# Designing a minibinder against a DUF1642 domain-containing protein

The target is a DUF1642 domain-containing protein, and the sequence used here may represent just one of its domains.

Target sequence: MKRYKLKKDTLCAKAGTVFEERVDEFDGKILINEEFKYKIIVDCVDNFDDWLEEIPEHKRPRAEYGEKYHYINDCGDIVEDYKDEDDSDDYCYSIGNYGLTVKELEVKREYNIARQTLLDDAEGGKFIDYVDNWYVFKSIIDWAPGNSSTYMPGVIYFRTKNTAIKSLKEHKEQWEIVRKYETGEK

Starting design, a 69-residue minibinder: MIFIESEDKVVVEDSDEVEELLKEGDYPPKLEKGAPYLDKKELKEEGKTEEEIKKILRAARKVVKERKR

Structure prediction before any mutation:
Amino acid sequence: MKRYKLKKDTLCAKAGTVFEERVDEFDGKILINEEFKYKIIVDCVDNFDDWLEEIPEHKRPRAEYGEKYHYINDCGDIVEDYKDEDDSDDYCYSIGNYGLTVKELEVKREYNIARQTLLDDAEGGKFIDYVDNWYVFKSIIDWAPGNSSTYMPGVIYFRTKNTAIKSLKEHKEQWEIVRKYETGEK
Amino acid sequence: MIFIESEDKVVVEDSDEVEELLKEGDYPPKLEKGAPYLDKKELKEEGKTEEEIKKILRAARKVVKERKR
Repeated sequence: MKRYKLKKDTLCAKAGTVFEERVDEFDGKILINEEFKYKIIVDCVDNFDDWLEEIPEHKRPRAEYGEKYHYINDCGDIVEDYKDEDDSDDYCYSIGNYGLTVKELEVKREYNIARQTLLDDAEGGKFIDYVDNWYVFKSIIDWAPGNSSTYMPGVIYFRTKNTAIKSLKEHKEQWEIVRKYETGEK
Repeated sequence: MIFIESEDKVVVEDSDEVEELLKEGDYPPKLEKGAPYLDKKELKEEGKTEEEIKKILRAARKVVKERKR
């Protein structure tokens, strides 16, 4: 859903007022502010860019028609393709197997392999209510095992304390790869 | 030029042509802080129907659409 902000004060609406784009059966594209009940018919705006500015949606980059994108194939190789009019790239995009550059995919592949190694270390552990749920975290000082009775999304829950400790001893490099990726650190 | 419609008012920015059309149709705009507008509540109190107000606004909007061509 596209959103626009008003660039100039008017008698009723102030600059910065946000409008949402709709399609109306009779008026076509309209811009609505529900809070104040304002309505603008897009076809009746002259010099649209003088009055309204589109508020960008924050989304993962996706190739436009005719541009390159990349994905990891079933052999683990990074493959280049070009965006067409079809939805052929939809599933790669939706599952995160998608990038505009080879380098981006190299980083994602390294991350995916590291994270899968850590998931394997967890030996099928799952969060369970009312028990010690073991995980790994990094404090200011160092990496350590922890436990919780509160579910935290995205956390790898280990079958036992000892499997978490073993993962840290054997795969600290993989924990660093995951941390750097998830924090955006180099 | 922009029309911003609310419950009580239609604000018309930057259109002498629309203002003249509205005046000729017996719908003279009012001014507030130098900005022209139509007061829908007052027009209804003067006996204009909601359909009559919609017709004049539709005609005014047509002027804008023709300028864009």

The site on the target includes a loop carrying T10, L11 and C12, a strand running from K37 to I41, a loop from D43 to D46, and W51 on a helix. The binder meets it mainly with its strands and third helix. All structures and binding changes here come from computation, and none has been measured. Each variant is compared with its parent, the best design up to that point.

1. Could E13D+E32D cost the binder some of its grip on the target? Prediction: yes, the grip loosens. In the parent, E13 on the binder's second strand rests against target T10 and W51, while E32 on the third strand touches target L11. Aspartate keeps the charge but is a carbon shorter, so lost reach is a plausible cause. The variant has no reliable bound structure, and neither change can be singled out.

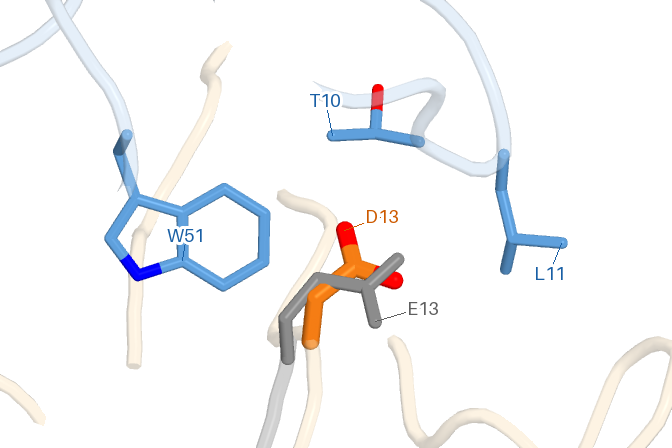
E13D beside target T10, L11 and W51, with the old side chain in gray, the new one in orange and target residues in blue. In every panel, a dashed line is a polar contact in that particular model; a bond that most other predictions lack is treated as absent in the text.

2. How would you summarise the binding consequence of F3L+A60T? Prediction: enhanced binding. F3, on the binder's first strand, only grazes target K39, I40 and C44, whereas L3 makes a backbone hydrogen bond with C44. Perhaps the smaller side chain lets the backbones settle together, though the third-helix change A60T may also contribute despite making no lasting contact. Binder I4 loses target Y38, and binder V11 loses target C12. This variant becomes the parent.

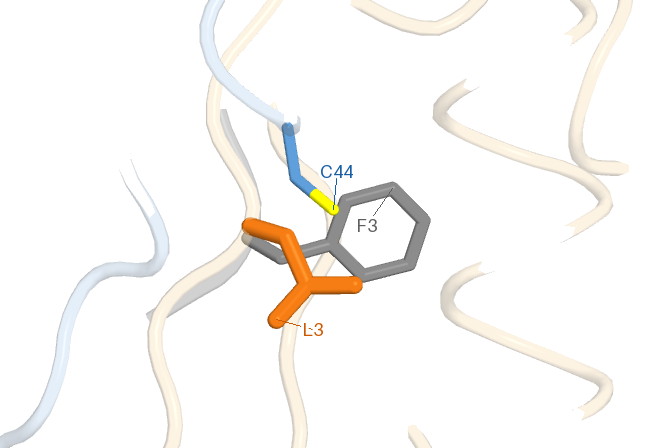
F3L next to target C44.

3. What is the binding consequence of M1G+I4T? Prediction: decline, and a steep one. Binder M1 lies against target D46 and shares a backbone hydrogen bond with it, while I4 on the first strand nestles among target T10, C12 and I40. Glycine removes a side chain and threonine puts a hydroxyl into a largely nonpolar spot. Either could explain why no convincing complex emerges.

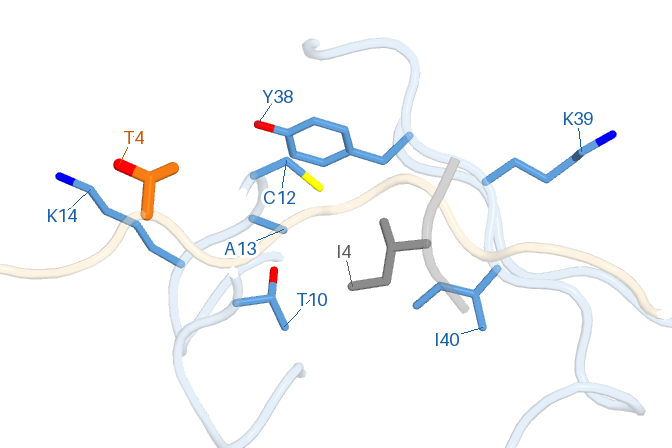
I4T overlaid on the parent's pose, near target T10, C12, Y38 and I40.

4. What's the effect of E32L+R61L on binding? Prediction: negative. The parent's R61, on the third helix, forms a salt bridge with target D27 and leans on I41, while E32 touches target L11. Leucine could offer nonpolar contact at either place, but it cannot replace the salt bridge. That loss may matter, although the variant's placement is too uncertain to tell.

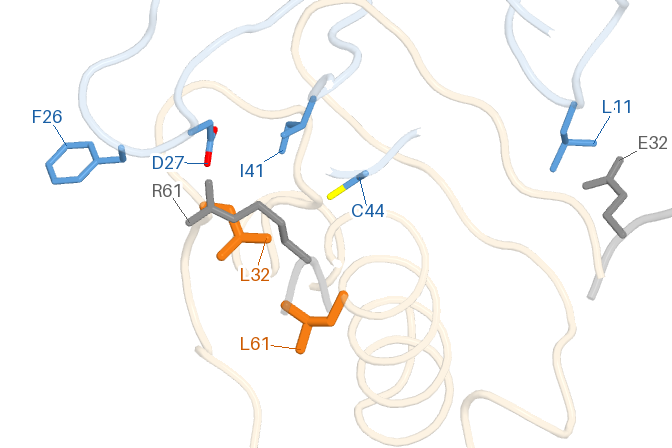
R61L and E32L overlaid on the parent's pose, with target L11, D27 and I41.

5. Could K65R+R69Q weaken the binder's hold? Prediction: no, the hold stays about as before. On the third helix, arginine keeps the positive charge of K65 and rests against the same target residues, D43 and C44. Position 69, the binder's last, has no consistent contact as either arginine or glutamine. The parent stays.

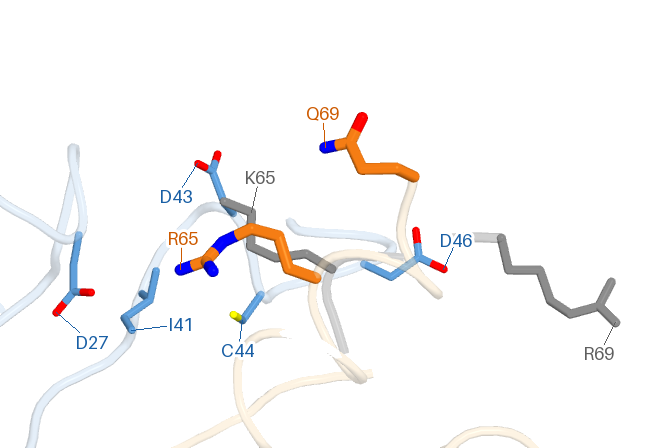
K65R and R69Q with target D27, D43, C44 and D46.

6. How does E13S+R61L affect binding, in brief? Prediction: reduced binding. Besides touching target T10 and W51, the parent's E13 hydrogen-bonds to the backbone of target L11. Serine is probably too short to do all of this, and R61L again removes the charge that pairs with target D27. With two changes and no dependable bound structure, the cause remains open.

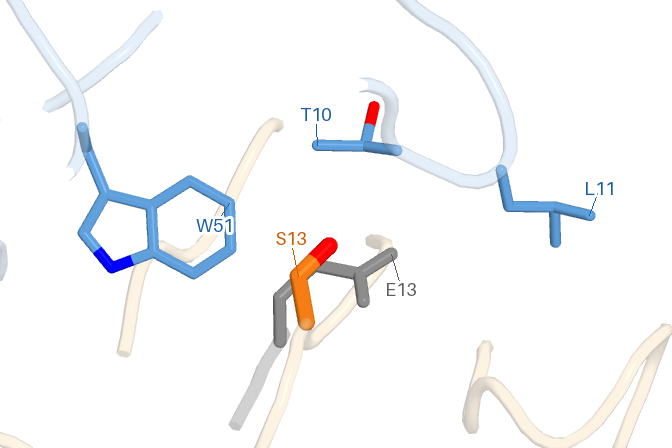
E13S near target T10, L11 and W51.

7. Which word describes the binding consequence of E7D+E13V? Prediction: decline. E7 sits in a binder loop and only brushes target K37, so shortening it looks the milder change. Valine at 13 has no polar group to bond with the backbone of target L11. That makes E13V the likelier cause, but only by inference, since the variant finds no well-defined position on the target.

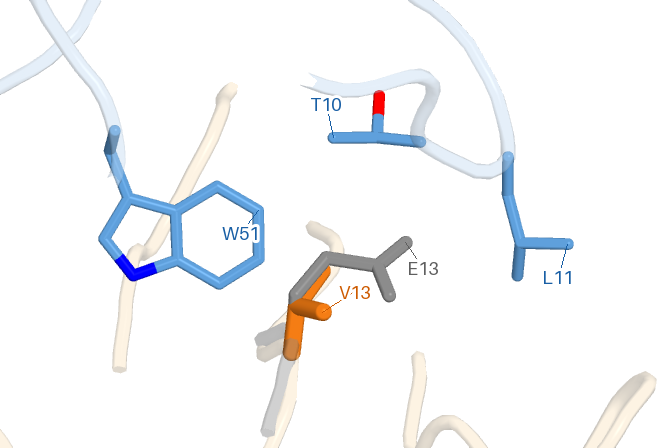
E13V alongside target T10, L11 and W51.

8. What's the effect of K65R+R67Y? Prediction: positive. Binder R65 keeps the lysine's contacts with target D43 and C44 and adds a salt bridge to D27. Position 67, on the same helix, has no persistent contact before or after. The bridge is an appealing explanation, yet K65R brought neither bridge nor gain in variant 5, so Y67 may help indirectly. Both changes are carried forward.

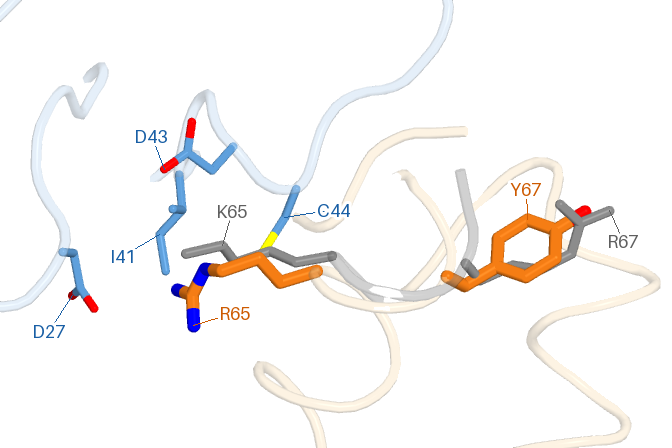
K65R and R67Y with target D27, I41, D43 and C44.

9. Could L3K cost the binder some of its grip? Prediction: yes, the grip loosens sharply. The parent's L3 lies against target C44 as well as bonding to it through the backbone, and with lysine no credible complex forms. Lysine has the same backbone groups, so the side chain is the suspect. This spot accommodates phenylalanine and leucine, and probably shields a charged group from water at too high a cost.

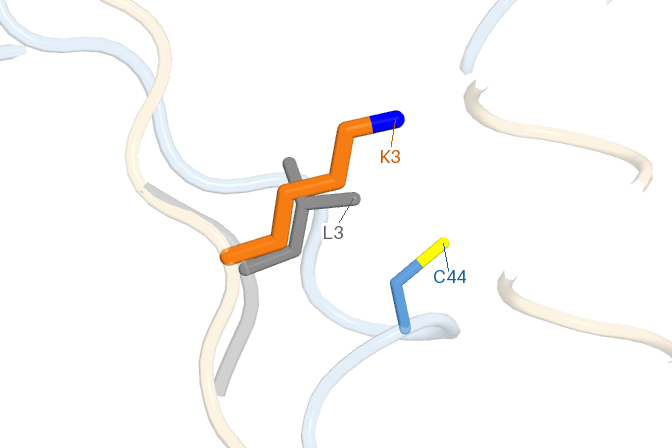
L3K beside target C44.

10. In summary, what does M1E+E13R do to binding? Prediction: greatly reduced binding. Glutamate replaces the binder methionine that rests on target D46, bringing like charges together. Arginine at 13 cannot accept a hydrogen bond from the backbone of target L11 as glutamate can, and is bulkier beside T10 and W51. Both are plausible problems, and there is no trustworthy bound structure to separate them.

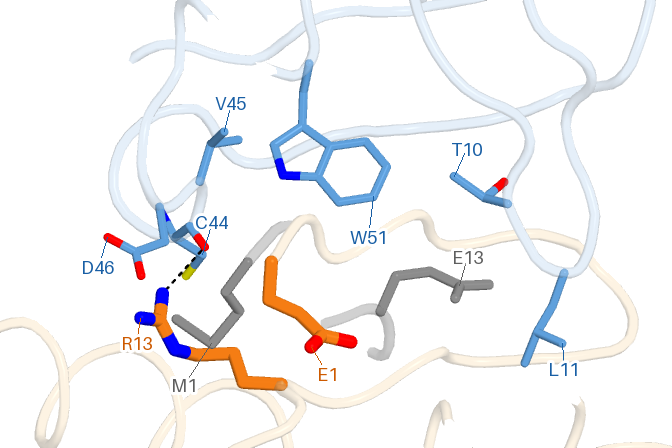
M1E and E13R with target T10, L11, D46 and W51.

11. What is the binding consequence of L3K+R65A? Prediction: decline, by a wide margin. Lysine again replaces the binder leucine beside target C44, while alanine removes the arginine that bridges to target D27 and touches D43 and C44. The variant cannot be placed with confidence. L3K alone does comparable damage, so this says little about position 65.

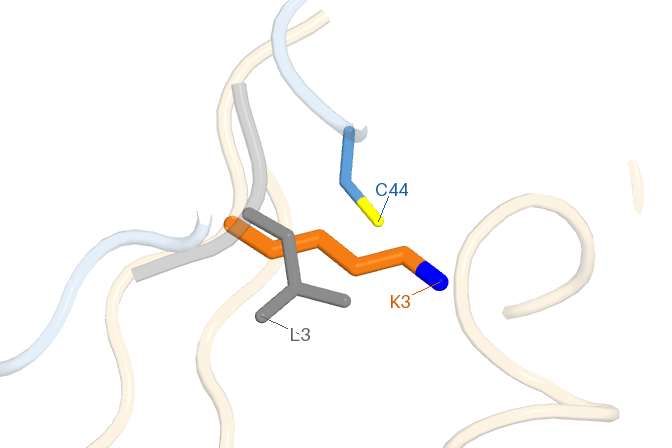
L3K shown against target C44.

12. What's the effect of V11I+E13D on binding? Prediction: strongly negative. On the binder's second strand, I11 keeps valine's contact with target L11 and adds C12. Binder D13 still touches target T10 and bonds to the backbone of L11, but no longer reaches W51. Losing the tryptophan may outweigh the added contact, although the larger residue at 11 could be harmful in itself.

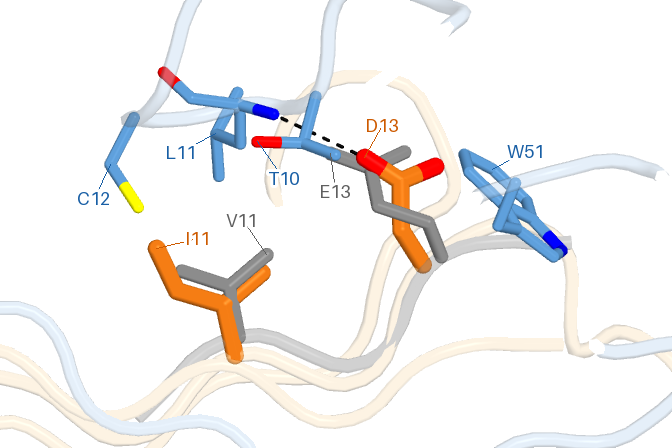
E13D and V11I with target T10, L11, C12 and W51.

13. Could E5R+R65K loosen the binder's hold? Prediction: yes, considerably. E5 on the first strand engages target K39 through a backbone hydrogen bond, side-chain packing and a salt bridge. Arginine would turn that attraction into repulsion, while R65K may give up the bridge to target D27. Earlier parents manage with K65, which casts suspicion on E5R, though no reliable complex is available to confirm it.

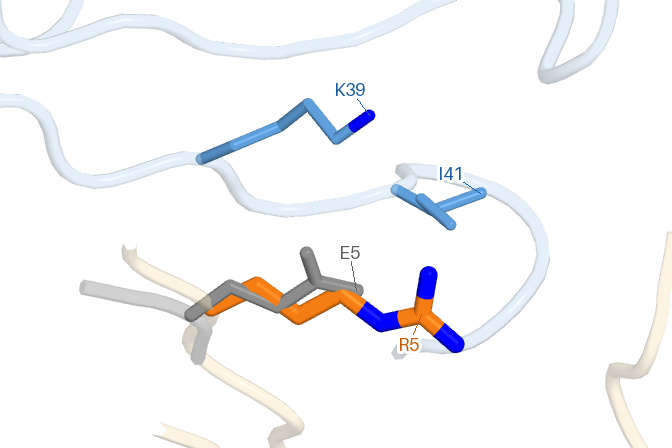
E5R near target K39 and I41.

14. How would you sum up the binding consequence of I4V? Prediction: essentially unaltered binding. Valine keeps the first strand's contacts with target T10 and I40 but lets go of C12, which binder V11 now touches instead. A slightly smaller nonpolar side chain seems sufficient here, perhaps because its neighbour takes up the slack. The parent keeps I4.

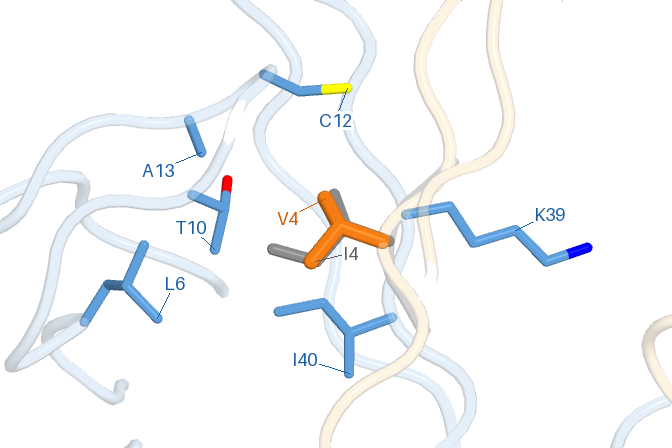
I4V among target T10, C12, K39 and I40.

15. What verdict describes the binding consequence of V11L? Prediction: decline. Like valine, the binder's new leucine touches target L11, and it also reaches C12. Nearby, binder E13 now packs against target L11 and loses W51. Variant 12 also combines a larger residue at 11 with loss of that tryptophan contact, suggesting that extra bulk here may disturb a more valuable interaction.

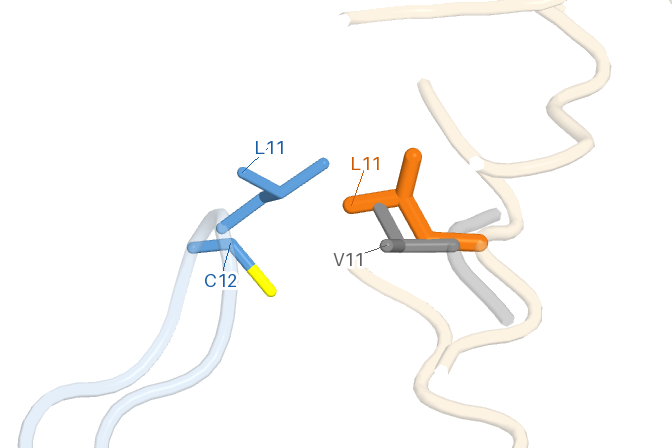
Binder V11L facing target L11 and C12.

16. What's the effect of M1H+V64I? Prediction: negative, and markedly so. Binder H1 keeps methionine's backbone bond and packing with target D46, and I64 on the third helix touches target C44 just as valine does. Elsewhere, binder E7 gains a salt bridge with target K37, and binder K68 loses contact with target D43. These modest shifts do not explain so large a drop.

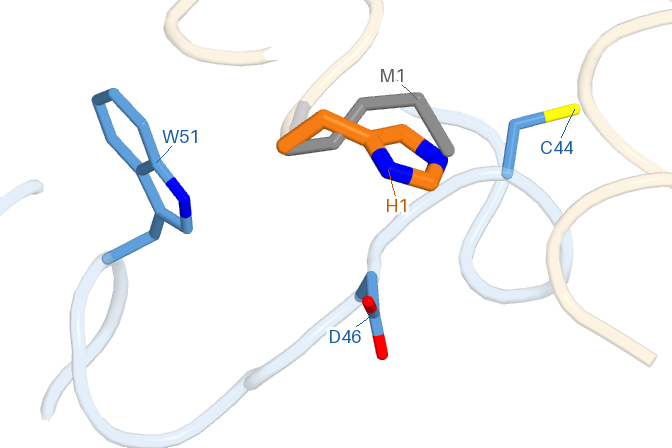
M1H near target C44, D46 and W51.

17. Could K68L cost the binder some of its grip? Prediction: no, the grip tightens greatly. At the end of the third helix, K68 touches target D43, V45 and D46 and hydrogen-bonds to the backbone of V45. Leucine gives up that bond and D43, keeps V45 and D46, and adds C44. Despite the aspartates nearby, a compact nonpolar side chain apparently fits against C44 and V45 better than a flexible, charged one. This change is kept.

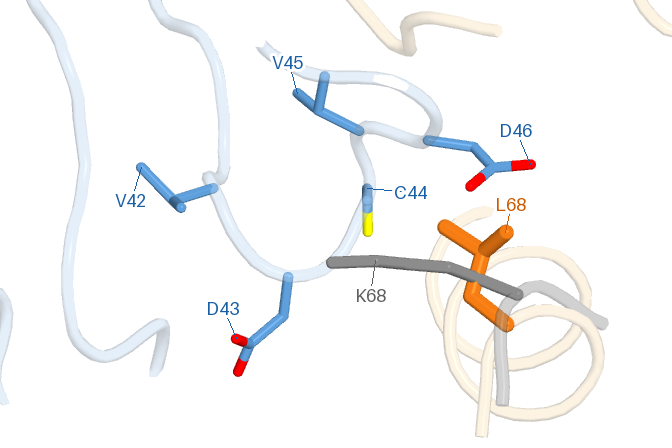
K68L against the target stretch from V42 to D46.

The best design overall is variant 17, which carries F3L+A60T+K65R+R67Y+K68L. It is predicted to bind far better than the starting design, with a confidently modelled interface.

Final sequence: MILIESEDKVVVEDSDEVEELLKEGDYPPKLEKGAPYLDKKELKEEGKTEEEIKKILRATRKVVREYLR

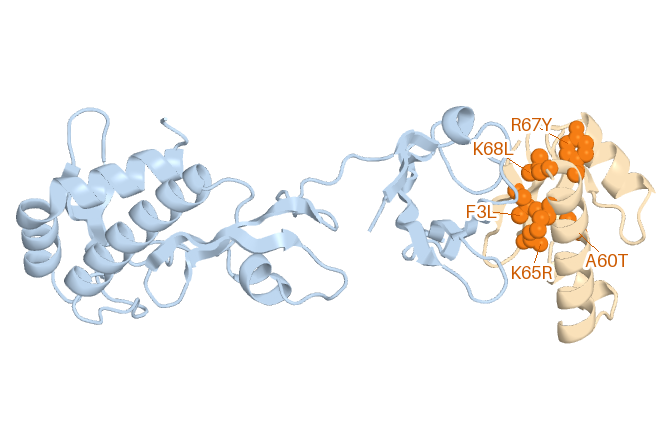
The final complex, with the target in pale blue, the binder in pale orange and side chains that differ from the start as orange spheres.

So what does this target want? The predictions favor a binder strand anchored by backbone hydrogen bonds, from positions 1, 3 and 5 to target D46, C44 and K39, with nonpolar side chains along it. Binder I2 covers target I40, V45 and W51, L3 meets C44, and isoleucine or valine at 4 sits against T10 and I40. From the third helix, V64 and L68 also press on target C44, and leucine at 68 is the clearest predicted gain from a single change.

Around that core, the predictions favor glutamate at binder position 13, long enough to touch target W51 while bonding to the backbone of L11, and a small valine at 11. They also lean toward E5 beside target K39, R65 paired with D27, R61 against I41, and methionine at 1. Preferences at 1, 5, 13, 61 and 65 are less certain because those positions only ever change alongside others.

The clearest things to avoid are lysine at binder position 3 and leucine at 11. Replacing E13 or putting like charges opposite target K39 or D46 also looks risky in these predictions.